User: The target is the HTH-type transcriptional regulator MtrR: MPRQEREQWILTAAADEFGDATFAASSMNGIAARAGVSKALVLAYFGSKEDLYAACVERAGERLATAIGEALAGSPARSEVAEAVLTAIFTTLENQRSDWPVLYDRTVPSGRAREAARRQRTILRAQAAAAVTRTLGAVGLSDDDDLSAATLVWENMVSALVQWWRHHPECSADEMAGRARRVLLALSDRAVDEL

The starting nanobody, numbered sequentially, is: QVQLQESGGGLVQPGGSLRLSCAASGFKFKDYFMNWVRQAPGEGREWVSSIFVRDGQPYYADSVKGRFTIARDNVKNTLYLLMDSLKSDDTAVYYCARTEYGTPSNIDWYASWGQGTQVTVSS

Computed backbone of the complex, before any changes:
Amino acid sequence: MPRQEREQWILTAAADEFGDATFAASSMNGIAARAGVSKALVLAYFGSKEDLYAACVERAGERLATAIGEALAGSPARSEVAEAVLTAIFTTLENQRSDWPVLYDRTVPSGRAREAARRQRTILRAQAAAAVTRTLGAVGLSDDDDLSAATLVWENMVSALVQWWRHHPECSADEMAGRARRVLLALSDRAVDEL
Amino acid sequence: QVQLQESGGGLVQPGGSLRLSCAASGFKFKDYFMNWVRQAPGEGREWVSSIFVRDGQPYYADSVKGRFTIARDNVKNTLYLLMDSLKSDDTAVYYCARTEYGTPSNIDWYASWGQGTQVTVSS
């Protein structure tokens, strides 16, 4: 196996361990076992648990931000923005669903690993805020605090859907995008009627 | 209309410093990533640095880490690039640009561009 492929294999195993157990509770032995390699080899490739985690979040963040950016650059109609972004997220996560909980792990101590995760989350939040501002601004929501709150609601809704999806691995990315659209539409229709 | 106008370029000796400015108007500055990109003679555009304006989170290409500092002023709607320890390799036209939806380092997704300002580093 070429070195670059081995690095990606170890990153995949590490993301699964971090996502299942959190950073704090995960171990280099557990990562090595998932990857089918020695702990010594994992350390030779990445140096430390913190550096390995940083590599995991950088890969996860880049993959998601690229896919979300492509979906948004397609200029979907307002009614299609949420579905396009959710489809991009679920499709990206289909073979590595642990990438999402890894990005949002709150147990990471201060230092390079936490800073790496923060840099990636900032990109994803900026994408969410731009999309929220475009769709909700078009219907008259212009208060900065309302838009900021809506962005947080969006991010937590995605997190909840991914959490549900991890407990329902038989569901495809397409099924998840459809489910999320139906849930959002139902909530949106009720909110408009009540307002 | 989105408008971006760079300034502050010039001729400088190796080891010198410059501060570039980019005046932004026509959009809500703090809702965006703002970027510096450079193009050396005969080469493609190279991502240099980005900042998410709202919180000031900076990002740097490896080639400029430790030497360049990106900054912004949310009151003046102005983006800055503070360049220290300049080398001949830094000679380029420097552009500011706004990211709409892509990653900050992927210049294919930049939506609006300034006209550029020349930086020349020569002994």

Model: Every structure and effect on binding described here is computed rather than measured.

User: Does K30Y in the binder confer improved recognition of the target?

Model: No, predicted recognition worsens. K30, in CDR1, forms a salt bridge with the target's D144. Tyrosine has no positive charge to offer that carboxylate, and the variant has no reliable placement on the target. The starting design remains the template, the best design so far.

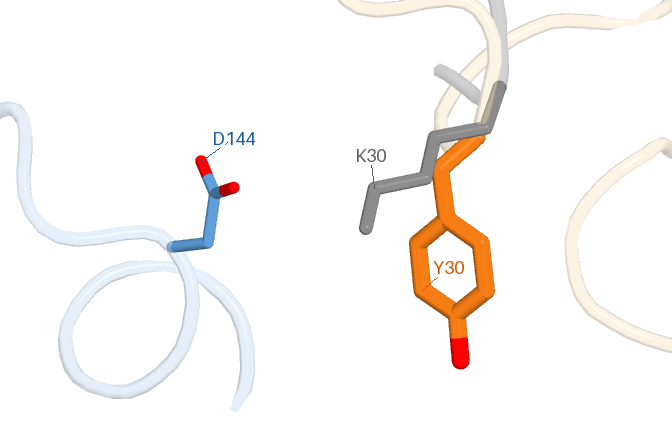
K30Y is shown near target D144, with the old side chain gray, the new one orange and the target residue blue. Each close-up shows one of several predicted models, with close polar atoms joined by dashes; the description keeps to bonds found in a majority of the models.

User: Does K30E compromise recognition?

Model: Yes, predicted recognition is severely compromised, and the binding geometry is uncertain. Glutamate reverses the charge facing the target's D144, so attraction probably turns into repulsion. That would fit a larger loss than with neutral tyrosine.

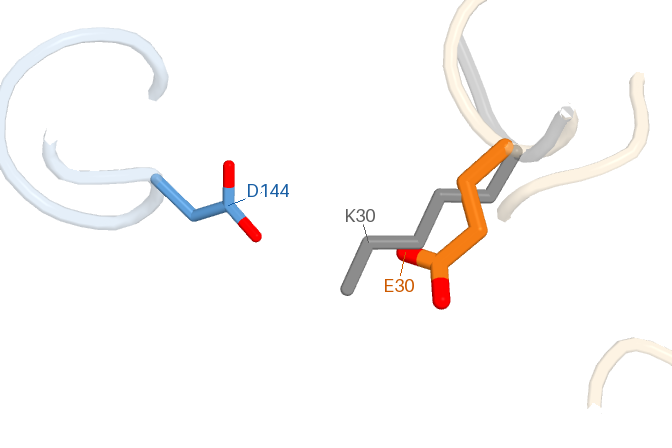
K30E is laid onto the earlier pose beside target D144.

User: Is T103G+A111D tolerated without loss of affinity?

Model: No, much of the predicted affinity is lost. In CDR3, T103 rests against the target's A65, while A111 has no consistent partner. Glycine removes a side chain and may loosen the loop, and aspartate adds a charge. No dependable complex emerges, and either replacement could be responsible.

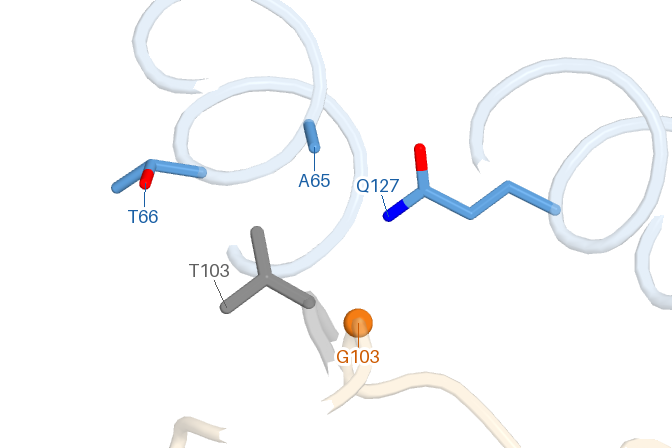
T103G is shown with target A65, T66 and Q127.

User: Is the D55G variant worth pursuing for binding?

Model: No, it is predicted to bind far worse. D55, in CDR2, makes a salt bridge with the target's R118. Glycine cannot do so, and the variant finds no clear orientation. The missing charge is a likely cause, though added loop flexibility may contribute.

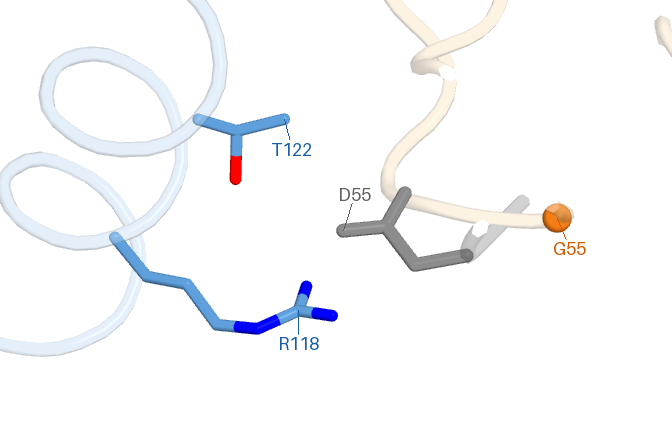
D55G is overlaid on the earlier pose with target R118 and T122.

User: Will D55G+W109L let the binder engage the target more strongly?

Model: No, far less strongly in the prediction, again without a settled pose. Besides removing the D55 charge, this shrinks W109 in CDR3, whose broad ring lies against the target's E70 and A73. D55G alone is already very damaging, so the effect of leucine cannot be separated out.

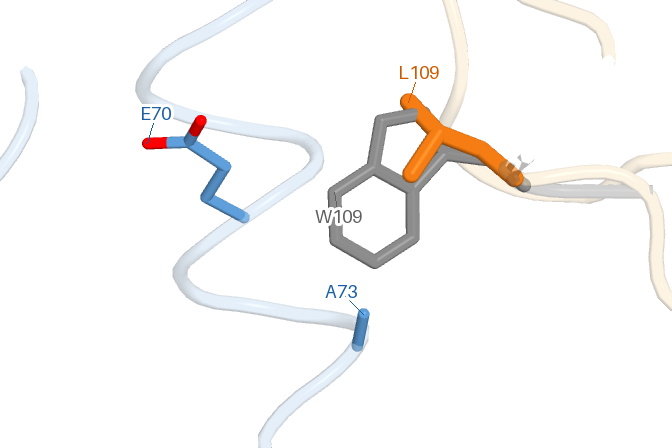
W109L is overlaid on the earlier pose with target E70 and A73.

User: Does F33L+Y101V confer improved recognition?

Model: No, modelled recognition worsens sharply. F33, in CDR1, sits against the target's I123 and A126. Y101, in CDR3, touches target L72 and hydrogen-bonds to R134 and, through its own backbone, to Q127. Smaller aliphatic side chains may underfill these spaces, but the variant's placement is unclear and neither replacement can be singled out.

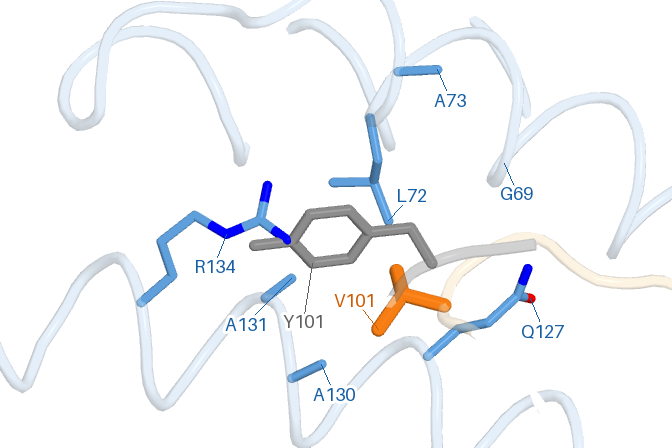
Y101V is shown with target residues including L72, Q127 and R134.

User: Does Q57H+P104I compromise recognition?

Model: Yes, predicted recognition suffers greatly. Q57, in CDR2, hydrogen-bonds to the target's R118 and lies against R119 and T122, while P104 in CDR3 meets target I123. Histidine may fit poorly, or losing proline may reshape the loop. The modelled complex is too uncertain to tell.

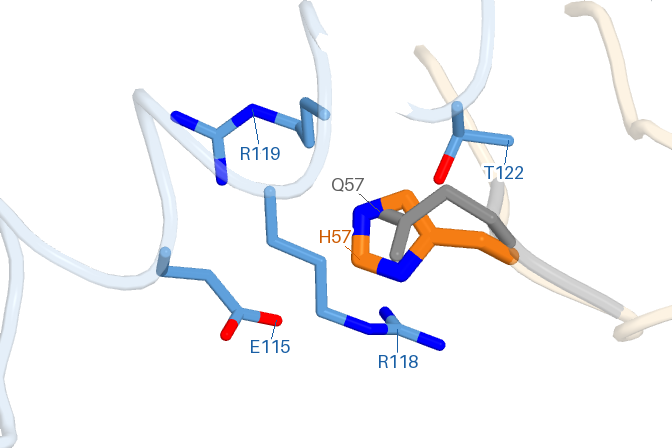
Q57H is laid onto the earlier pose near target R118, R119 and T122.

User: Is F52Y tolerated without loss of affinity?

Model: Yes, and predicted affinity even improves. Both rings at this CDR2 position lie against T122 and A126 on a target helix. Tyrosine keeps the aromatic surface and adds a hydroxyl, but no new hydrogen bond appears, so the contacts do not explain the gain. F52Y enters the template.

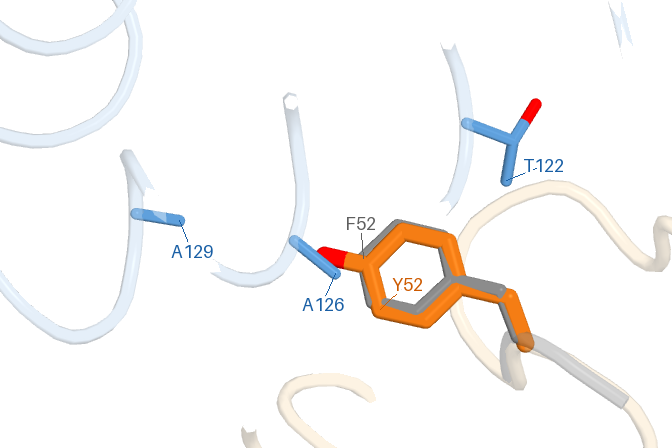
F52Y is shown with target T122, A126 and A129.

User: Is the Q57V+D108R variant worth pursuing?

Model: Yes, it is predicted to bind far better. In the current template, Q57 touches only the target's T122, whereas valine touches R119 as well. In CDR3, D108 has no steady partner, but arginine forms a salt bridge with target E70. The binder's D55 also gains a salt bridge with target R125. Nonpolar packing and better charge matching may both help, though this round cannot divide the credit. Both replacements join the template.

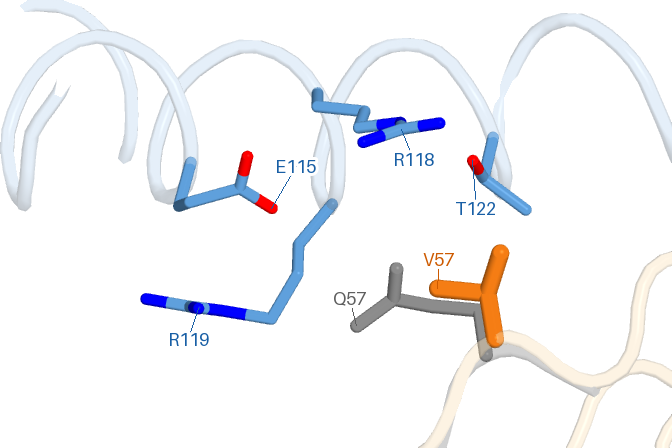
Q57V is shown with target E115, R118, R119 and T122.

User: Will T103L let the binder engage the target more strongly?

Model: No, it is expected to engage about as strongly. Threonine touches the target's A65, and the longer leucine also reaches E62 and I123. Wider contact brings no evident benefit here, so the template keeps T103.

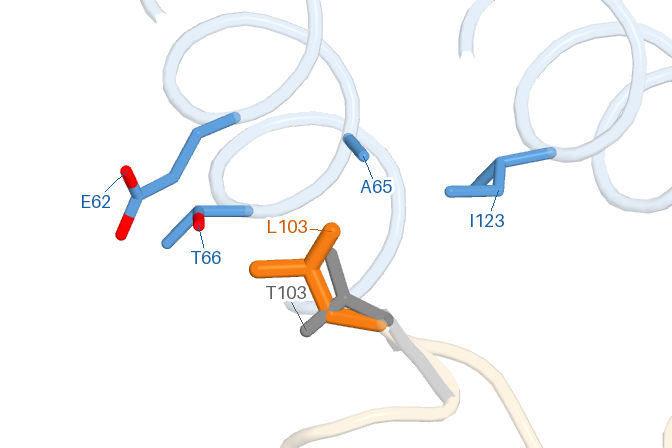
T103L is shown with target E62, A65, T66 and I123.

User: Does Y101L+R108I confer improved recognition?

Model: No, predicted recognition becomes much worse. The template's Y101 lies across target G69, L72 and A73, with its backbone bonded to Q127, and R108 pairs with target E70. The variant gives up both a broad ring and a positive charge, and cannot be placed with confidence. Either loss, or both, could matter.

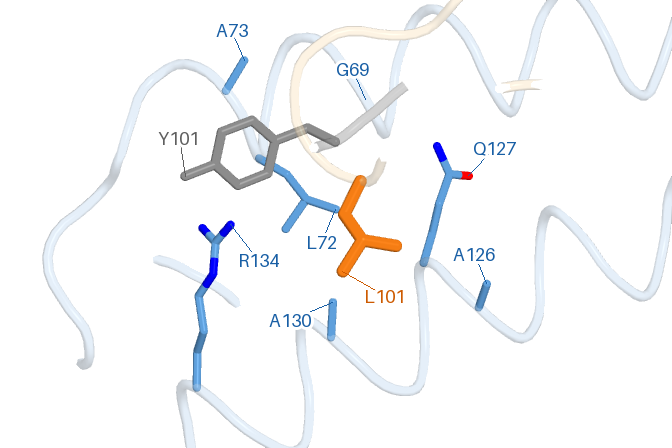
Y101L is shown with target residues including G69, L72, A73 and Q127.

User: Does F33Y compromise recognition?

Model: Yes, modelled recognition is compromised. F33 contacts the target's T122, I123 and A126, and tyrosine keeps only I123 and A126. Elsewhere in the binder, D55 loses its salt bridge to target R125, V57 its contact with T122, and Y59 its hydrogen bond to the R119 backbone. Making room for the hydroxyl may shift CDR2 against the helix.

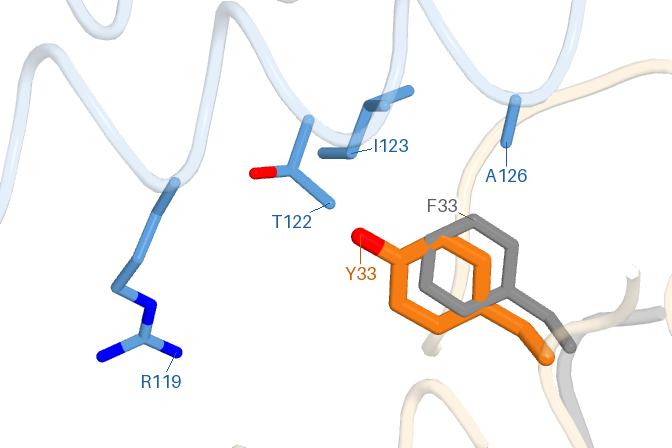
F33Y is shown with target R119, T122, I123 and A126.

User: Is F33N tolerated without loss of affinity?

Model: No, computed affinity drops steeply, and no convincing pose remains. Small, polar asparagine is probably a poor substitute for a phenyl ring against the target's T122, I123 and A126. Together with F33Y, this suggests a site sensitive to both size and polarity.

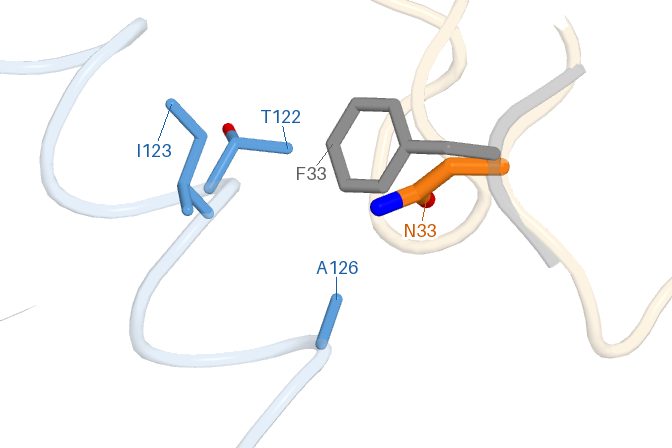
F33N is overlaid on the earlier pose with target T122, I123 and A126.

User: Is the R108N variant worth pursuing?

Model: No, it is predicted to bind worse. The salt bridge with the target's E70 disappears, and the shorter, neutral asparagine finds no lasting contact. Because only this position changes, the result supports a contribution from arginine itself, and R108 stays.

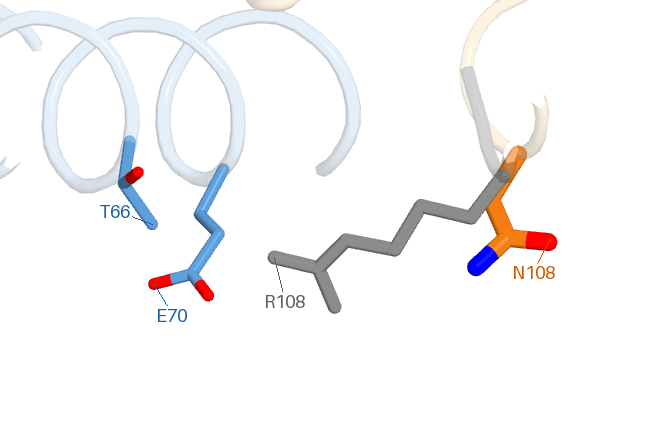
R108N is shown with target T66 and E70.

User: Will P58T let the binder engage the target more strongly?

Model: Yes, more strongly according to the prediction. P58, in CDR2, only grazes the target's R119, whereas T58 hydrogen-bonds to it through the binder's backbone. Removing the proline ring may free the main chain to take up that position. P58T is carried forward.

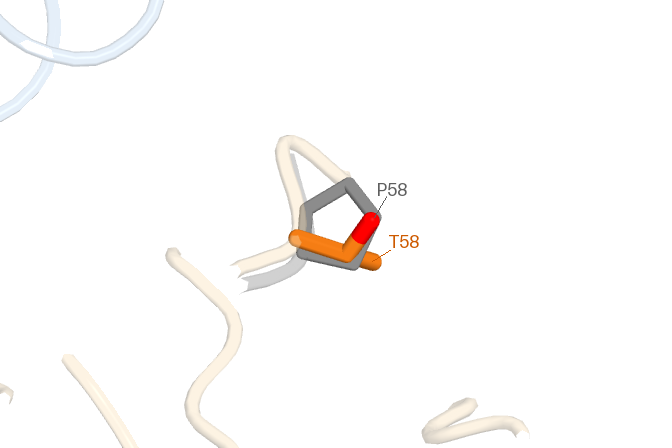
P58T is shown with no target residue close enough to be drawn.

User: Which design comes out best overall?

Model: The one carrying F52Y+Q57V+P58T+D108R, which has a confidently modelled interface and is predicted to bind far better than the start.

Its sequence is: QVQLQESGGGLVQPGGSLRLSCAASGFKFKDYFMNWVRQAPGEGREWVSSIYVRDGVTYYADSVKGRFTIARDNVKNTLYLLMDSLKSDDTAVYYCARTEYGTPSNIRWYASWGQGTQVTVSS

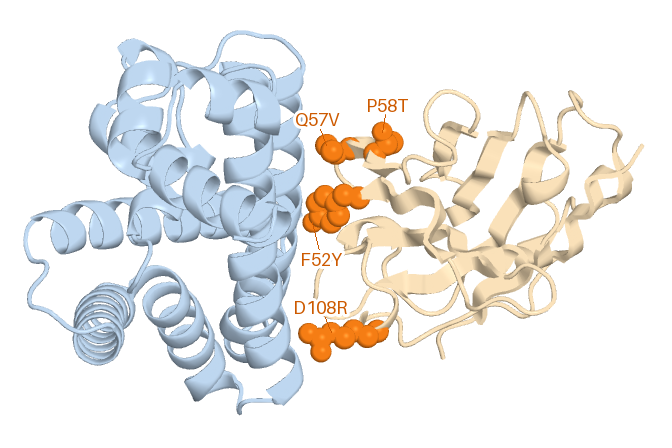
The whole final complex is shown with the target pale blue, the binder pale orange and the side chains that differ from the start as orange spheres.

User: What does this target want from a binder?

Model: The predictions favor aromatic packing against its helices, supported by complementary charges. The binder's F33 and Y52 cover the target patch of T122, I123 and A126, with phenylalanine preferred at 33 and tyrosine at 52, so the same added hydroxyl can hurt at one position and help at another. Y101 and W109 cover the target stretch from G69 to A73, although neither is varied alone.

For charge, they favor binder K28 and K30 opposite target D144, D55 opposite R125, and R108 opposite E70. Around target R119, the best design has a compact nonpolar V57, threonine rather than proline at 58, and a hydrogen-bonding Y59. Binder position 103 accepts threonine or leucine.

The predictions argue against removing or reversing the charge at 30, putting glycine at 55, neutralizing 108, or placing a polar group at 33.